The target was a DUF86 domain-containing protein from Caulobacter.

Target sequence: MLKSERDAELRLDDILQAIERIRSYVSGADFARFEGEAMLFDAVSMNVLVIGESIGRLPDRLKDRLGALPWRGMVAVRNLVAHGYPELDAKIVWDIATTRLDALEAVIAPMLAEVRNP

Starting minibinder: PLEDLTDRELLNRAVTREYELEAYGPGNPALFRELREAVEEYERRFETISDEKKREYGEELLEAFEEYEAAQ

A model of the two together, with the target as the first chain:
């Protein structure tokens, strides 16, 4: 397997795992709880970082398939988590965690299947 | 005012506006203007910041801004 194909597979799998973790963490929560519970906020934010980092490392041919998803913003949010965490906007993290993951998974899961079974 | 923000607060403003523009209104002139202003202030500060710091704080933002500008 070429290194570039293995790298893409790893990034796609990381995205899907981060999605599942976020779903588990926010299950049953509302925004007030999310914003007020530091451990929940931190856990979700770390997985949003994983998503943004992994998307940013995808080859352009796969990024081009992300369509209308706000993936450039998700990549940029990774910088806030890494470098500006005290100022991280909980509303943006919550929007990613609660309104974007289904559409993201719908694109990423077929990509992963294709990479594994070309 | 943007000049009064710390580097972290400015990064937060720029990233927030980028996300909002992409997620809610890629053609919204007010969001685009606010993003442009934040990017311009960040670039002004870059004159005193190393190339490595420029890459850490703003490279992805600058690339995203350039793509939105080209798509207008």
């Amino acid at each position: 397997m070429l290194k570039s194909e293995r790298d893409a597979e790893l990034r796609l799998d990381d995205i899907l795992q981060a999605i599942e973790r976020i779903r588990s963490y926010v299950s049953g929560a509302d925004f007030a709880r999310f914003e007020g519970e530091a451990m929940l906020f931190d856990a979700v934010s770390m997985n949003v970082l994983v998503i943004g980092e992994s998307i940013g490392r995808l080859p352009d041919r796969l990024k081009d398939r992300l369509g209308a998803l706000p993936w450039r913003g998700m990549v940029a949010v990774r910088n806030l988590v890494a470098h500006g965490y005290p100022e991280l906007d909980a509303k943006i993290v919550w929007d990613i965690a609660t309104t974007r993951l289904d559409a993201l998974e719908a694109v990423i899961a077929p990509m992963l299947a294709e990479v594994r079974n070309p | 005012p943007l000049e009064d923000l710390t580097d972290r607060e400015l990064l937060n403003r720029a990233v927030t506006r980028e996300y909002e523009l992409e997620a809610y209104g890629p053609g919204n002139p007010a969001l685009f203007r606010e993003l442009r202003e934040a990017v311009e202030e960040y670039e002004r500060r870059f004159e005193t910041i190393s190339d490595e710091k420029k890459r850490e704080y703003g490279e992805e933002l600058l690339e995203a801004f350039e793509e939105y500008e080209a798509a207008q």

None of these binders was made or assayed; all structures and binding effects are computed predictions.

## Step 1: R8S, N12R, A64N

Binder N12, in helix 1, lay against target L80 and E87 and hydrogen-bonded to the E87 backbone. Binder R8 only grazed target H83, P86 and E87, as A64 in helix 3 did target R72. With these swaps, binding was expected to increase, and the variant became the template, the best design so far.

R12 kept the asparagine's contacts, S8 had no stable partner, and binder N64 and Y68 settled against target R72, although binder E22 lost a hydrogen bond to the target W71 backbone. Arginine may have suited the acidic E87, but no swap could be credited alone.

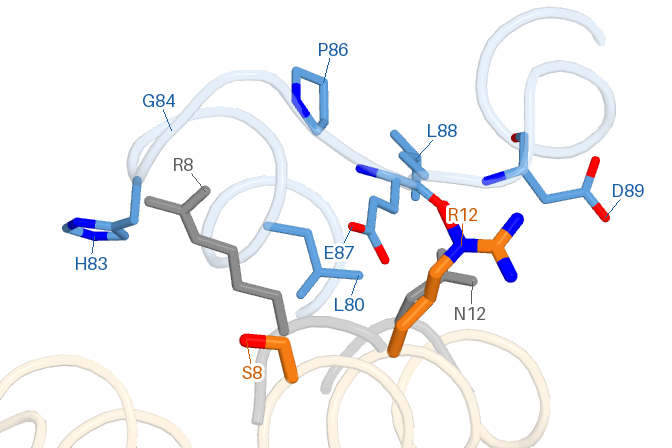
N12R and R8S near target L80, H83 and E87, with old side chains gray, new ones orange and target residues blue. Only one of the repeated predictions is pictured each time, with dashes for its possible hydrogen bonds; only those that persist from model to model count as bonds in the text.

## Step 2: R12I, Y19W, A23D

Binder Y19 sat among target P70, G73, I92, D95 and I96, hydrogen-bonding to D95. R12 touched target L80 and E87, and A23 met target P70 and R100. Where these swaps were made, predicted affinity fell steeply, and the template stayed.

No reliable binding geometry emerged. Tryptophan may have fitted the tyrosine's site poorly, though either other swap could have contributed.

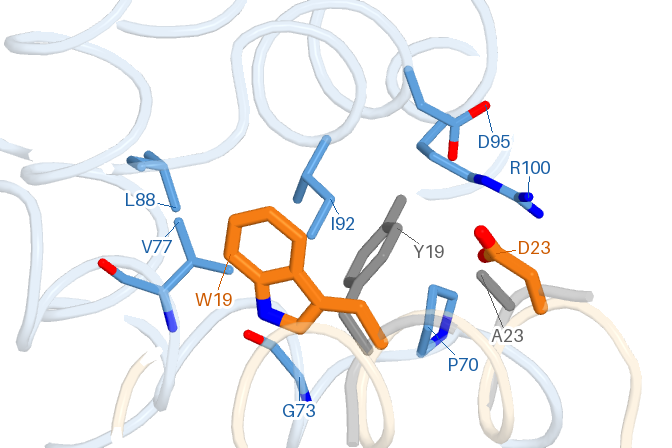
Y19W and A23D overlaid on the earlier pose, near target P70, I92, D95 and R100.

## Step 3: V15S

Binder V15 rested on target A76, V77 and L80. Under V15S, modelled binding was worse, and valine was kept.

Serine traded those contacts for a hydrogen bond to target N79, while binder L11, Y24 and Y68 lost their packing against target L80, D95 and R72, respectively. In this template, the new bond apparently did not repay the losses.

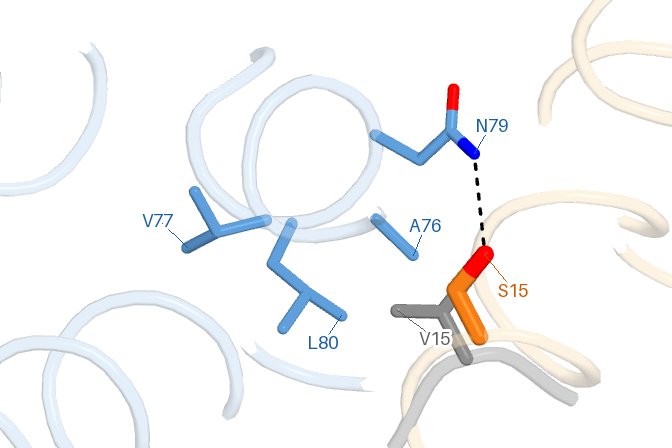
V15S beside target A76, V77, N79 and L80.

## Step 4: R12W, T16N, Y68W

Binder R12 contacted target L80 and E87, T16 touched target I92, and Y68 leaned on target R72. Following these swaps, the binder was predicted to bind less tightly, so they were dropped.

W12 spread across target N79, L80, H83, G84 and E87, and N16 took over the E87 backbone bond. However, W68 made no lasting contact, binder L11 and V15 lost some packing, and binder E60 lost its salt bridge to target R78. These losses probably outweighed the gains.

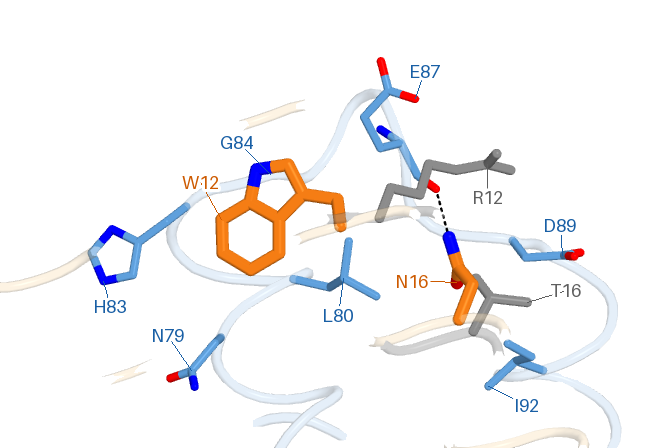
R12W and T16N near target L80, H83, E87 and I92.

## Step 5: E9R, Y19M, Y68E

Binder E9 brushed target E87, Y19 lay between target P70 and I92, and Y68 met target R72. These swaps yielded a far looser binder in the prediction and were discarded.

The variant could not be placed with confidence. Losing the ring and hydroxyl of Y19 was one plausible cause.

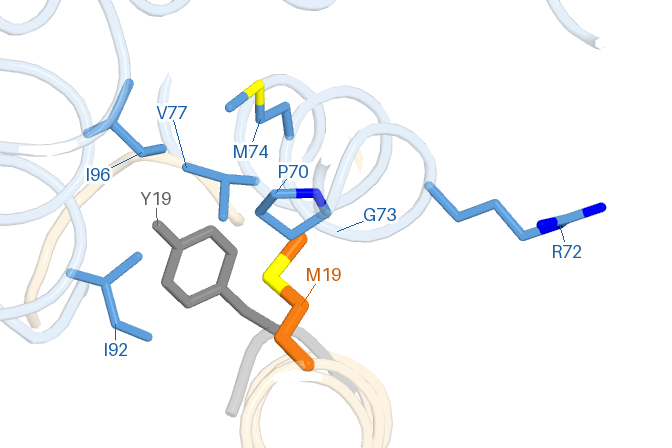
Y19M overlaid on the earlier pose, near target P70, G73, I92 and I96.

## Step 6: R12D, E22K

Binder E22 lay against target P70 and R72 and hydrogen-bonded to the backbone of R72 and G73. R12 touched target L80 and E87. With both charges reversed, the modelled binder held the target far less firmly, and the template stood.

The binding geometry was uncertain. Each swap may have brought like charges together, D12 with target E87 and K22 with target R72.

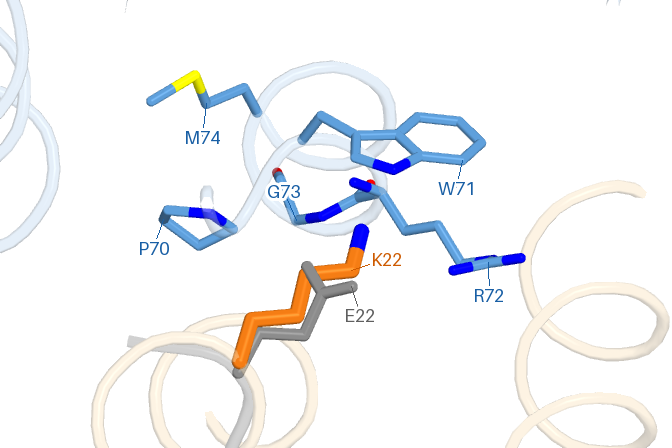
E22K overlaid on the earlier pose, beside target W71, R72 and G73.

## Step 7: Y19H, K53E

Binder Y19 reached target D95 across a largely nonpolar patch, and K53 rested against target H83. Once these swaps were made, binding was expected to decrease sharply, and neither was kept.

No dependable pose was found. Histidine may have been too short and polar to replace tyrosine, but its effect was not separated from that of K53E.

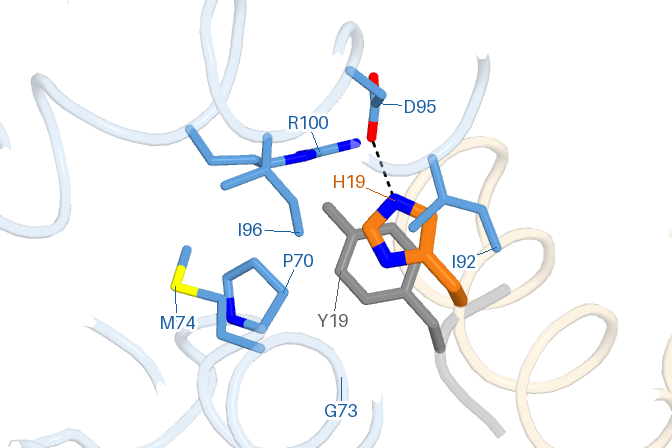
Y19H among target P70, I92, D95 and R100.

## Step 8: Y19V, Y57T, E60D

Binder Y19 occupied its site by target P70 and I92, Y57 touched target N79 and H83, and E60 bonded to target R78 and N79. Where all three were shortened, computed affinity plunged, leaving the template unchanged.

The new contacts could not be assigned reliably. The smaller side chains may have fallen short of their partners.

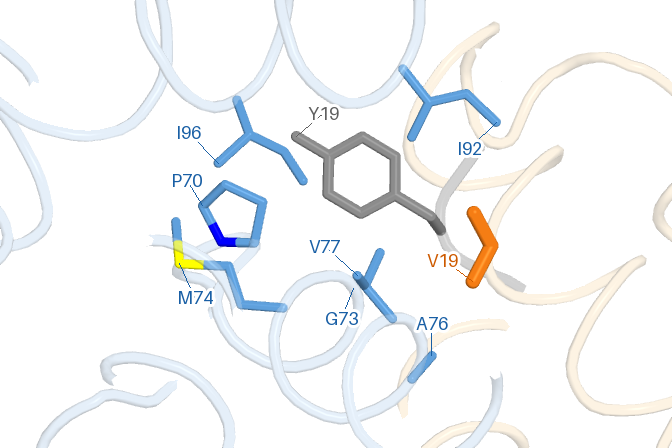
Y19V near target P70, G73, I92 and I96.

## Step 9: E67R

Binder E67 formed a salt bridge with target R72. Under E67R, predicted binding was worse, and glutamate stayed.

R67 still touched target R72, but binder Y68 no longer did. Replacing an attraction with two neighboring positive charges was the likely cost.

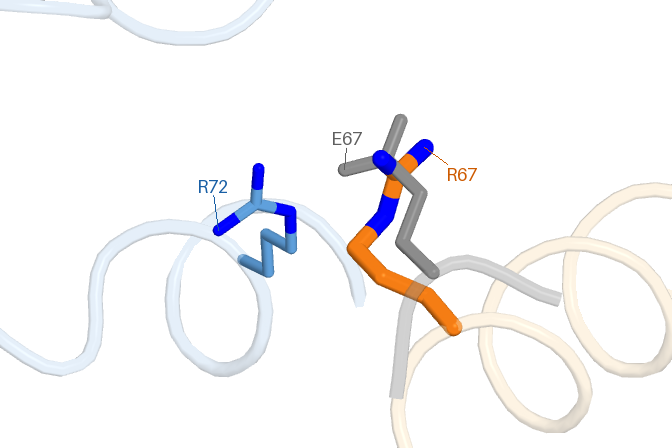
E67R beside target R72.

## Step 10: E22K, E67V

Binder E22 held the target backbone at R72 and G73, while E67 paired with the R72 side chain. Following these swaps, the binder was expected to bind far less tightly, and both were dropped.

No trustworthy pose emerged. Removing two acids around target R72 probably spoiled the charge match.

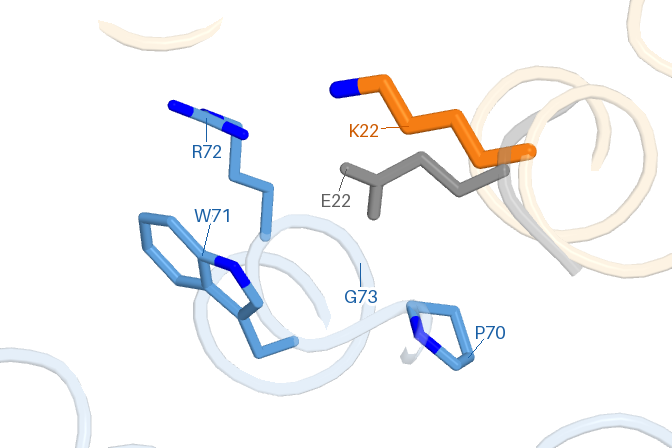
E22K near target P70, W71, R72 and G73.

## Step 11: E22K

Only binder E22, the partner of the target R72 and G73 backbone, changed here. The swap yielded a much looser predicted binder and was rejected.

Again the binder had no convincing placement, so E22K alone could have accounted for steps 6 and 10. Lysine's side chain cannot accept hydrogen bonds from backbone amides, and it was probably also repelled by target R72.

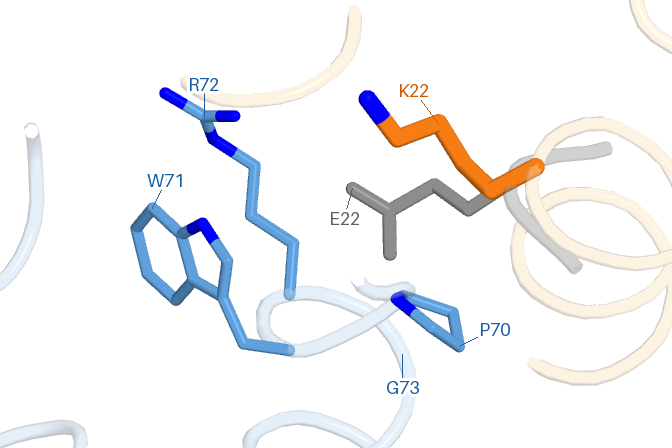
E22K beside target residues P70 through G73.

## Step 12: E18M

Binder E18 only skimmed target R72 and A76. With E18M, the modelled binder held the target more firmly and became the template.

M18 lay against target R72, and binder E22 gained a salt bridge to that arginine. Methionine likely suited the nonpolar stem of R72, perhaps steering its charged tip toward E22.

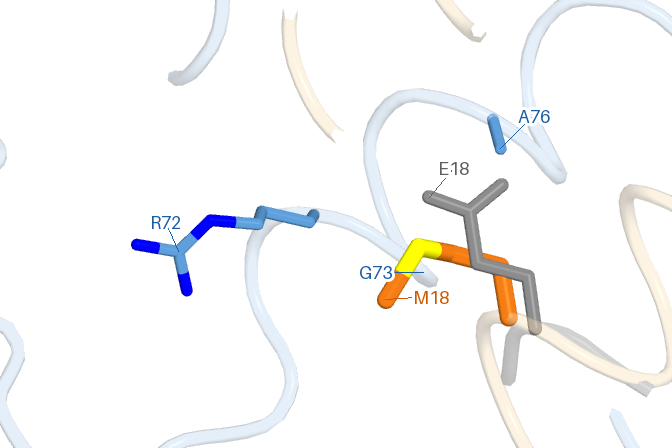
E18M near target R72, G73 and A76.

## Step 13: K53S

In this template, binder K53 had no persistent contact with the target. Once it became serine, binding was expected to decrease, so lysine remained.

S53 only brushed target H83, and the contacts did not explain the result.

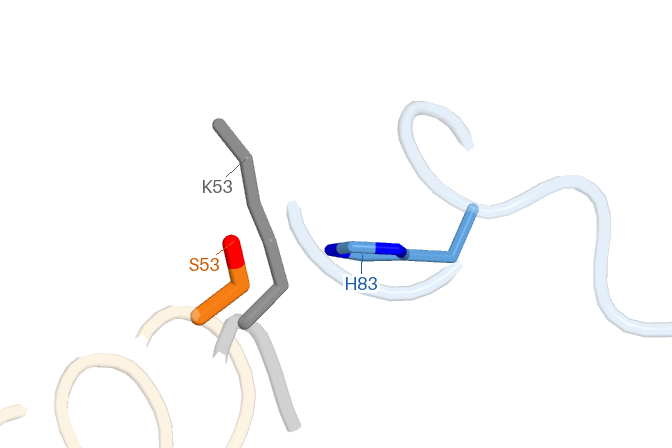
K53S near target H83.

## Step 14: V15S

Binder V15 still rested on target A76, V77 and L80, now with M18 nearby. Where V15S was made this time, predicted affinity climbed, and the variant became the template.

S15 hydrogen-bonded to target N79 and the A76 backbone while staying against A76 and L80. Binder M18 reached target A76, and E22 regained its bond to the target W71 backbone. Only E18M distinguished this from step 3, so methionine may have supplied packing that made the smaller, polar residue worthwhile.

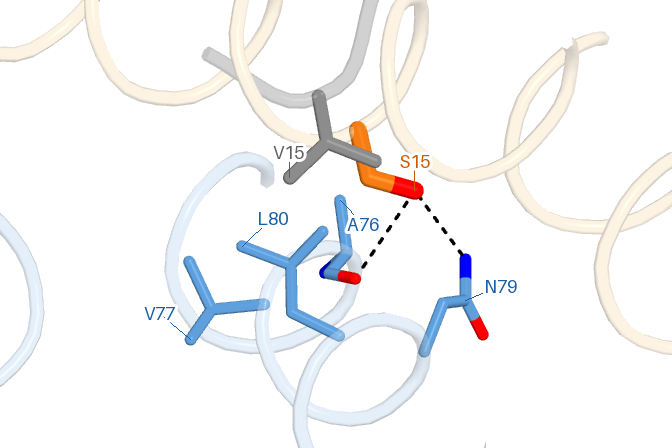
V15S with target A76, V77, N79 and L80.

## Step 15: T16D, E22R

Binder T16 lightly touched target L80 and I92, while E22 bonded to the target backbone from W71 to G73 and paired with R72. Under these swaps, computed binding was far worse, and the template was retained.

The binder shifted, with D16 near target D89 and R22 near target R72. Binder R12 lost its packing against target L80, and S15 lost its packing against target A76 and its bond to N79. Repulsion at either like-charged pair may have driven the shift.

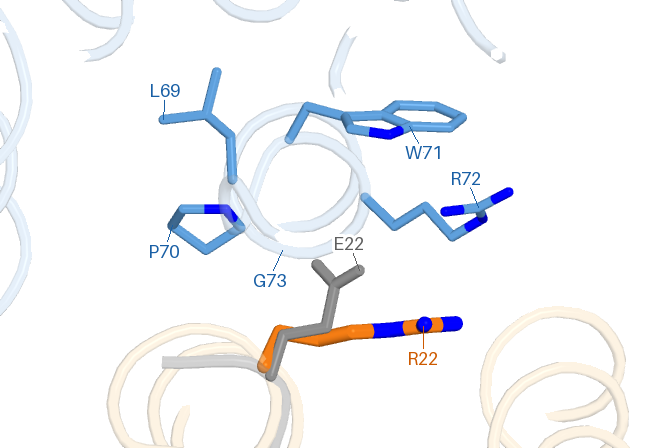
E22R near target P70, W71, R72 and G73.

## Step 16: T16I, K54I

Binder T16 grazed target L80 and I92, and K54 had no stable partner on the target. Following these swaps, the binder was predicted to bind more tightly, and both were kept.

I16 nestled against target L80 and I92, I54 met target H83, and binder Y57 gained target A82. Added nonpolar contact probably helped, though the swaps were not tried separately.

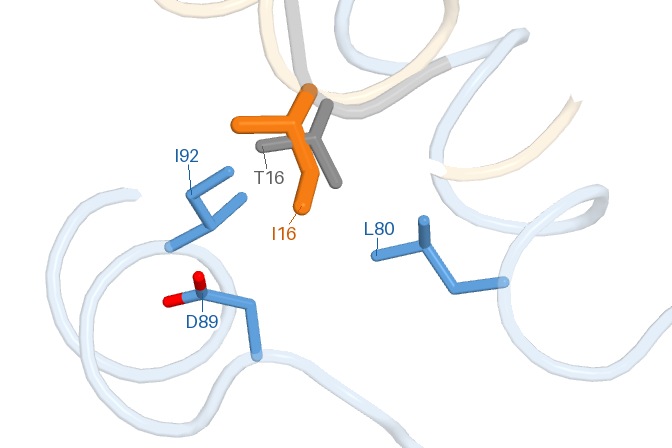
T16I among target L80, D89 and I92.

## The final design

The step 16 variant was the best overall, with predicted binding far better than the starting design's. It carried R8S, N12R, V15S, T16I, E18M, K54I and A64N.

Final sequence: PLEDLTDSELLRRASIRMYELEAYGPGNPALFRELREAVEEYERRFETISDEKIREYGEELLENFEEYEAAQ

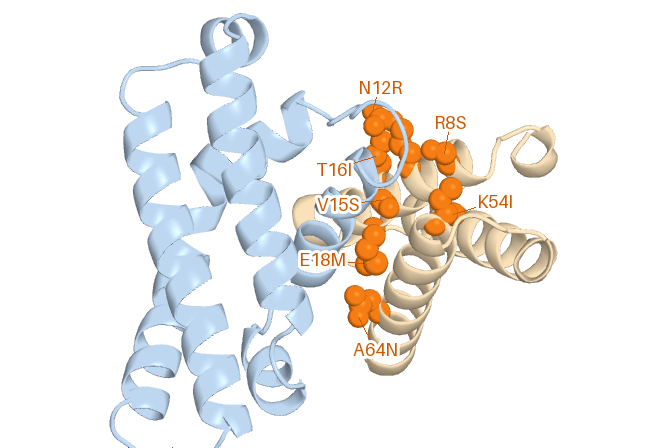
The final complex, with the target pale blue, the binder pale orange and side chains that differ from the start as orange spheres.

## What the predictions favored

The predictions favored two anchors on binder helix 1. Glutamate at 22 accepted hydrogen bonds from the target W71 to G73 backbone and paired with R72. Tyrosine at 19 covered target P70, G73, I92 and I96 while bonding to D95 and R100. Every variant lacking it fared far worse, although it was never swapped alone.

Around these anchors, the preferred binder had methionine at 18 against target R72 and A76, and serine at 15 toward target N79, but only with that methionine present. Arginine at 12 by target E87 and isoleucine at 16 against target L80 and I92 were favored within combined swaps. On helix 3, acidic E60 and E67 met target R78 and R72, while I54 and Y57 covered target H83 and A82.

The predictions argued against positive charge at binder positions 22 and 67 and, for unclear reasons, serine at 53. Less certainly, they disfavored acids at binder positions 12 and 16, near target E87 and D89.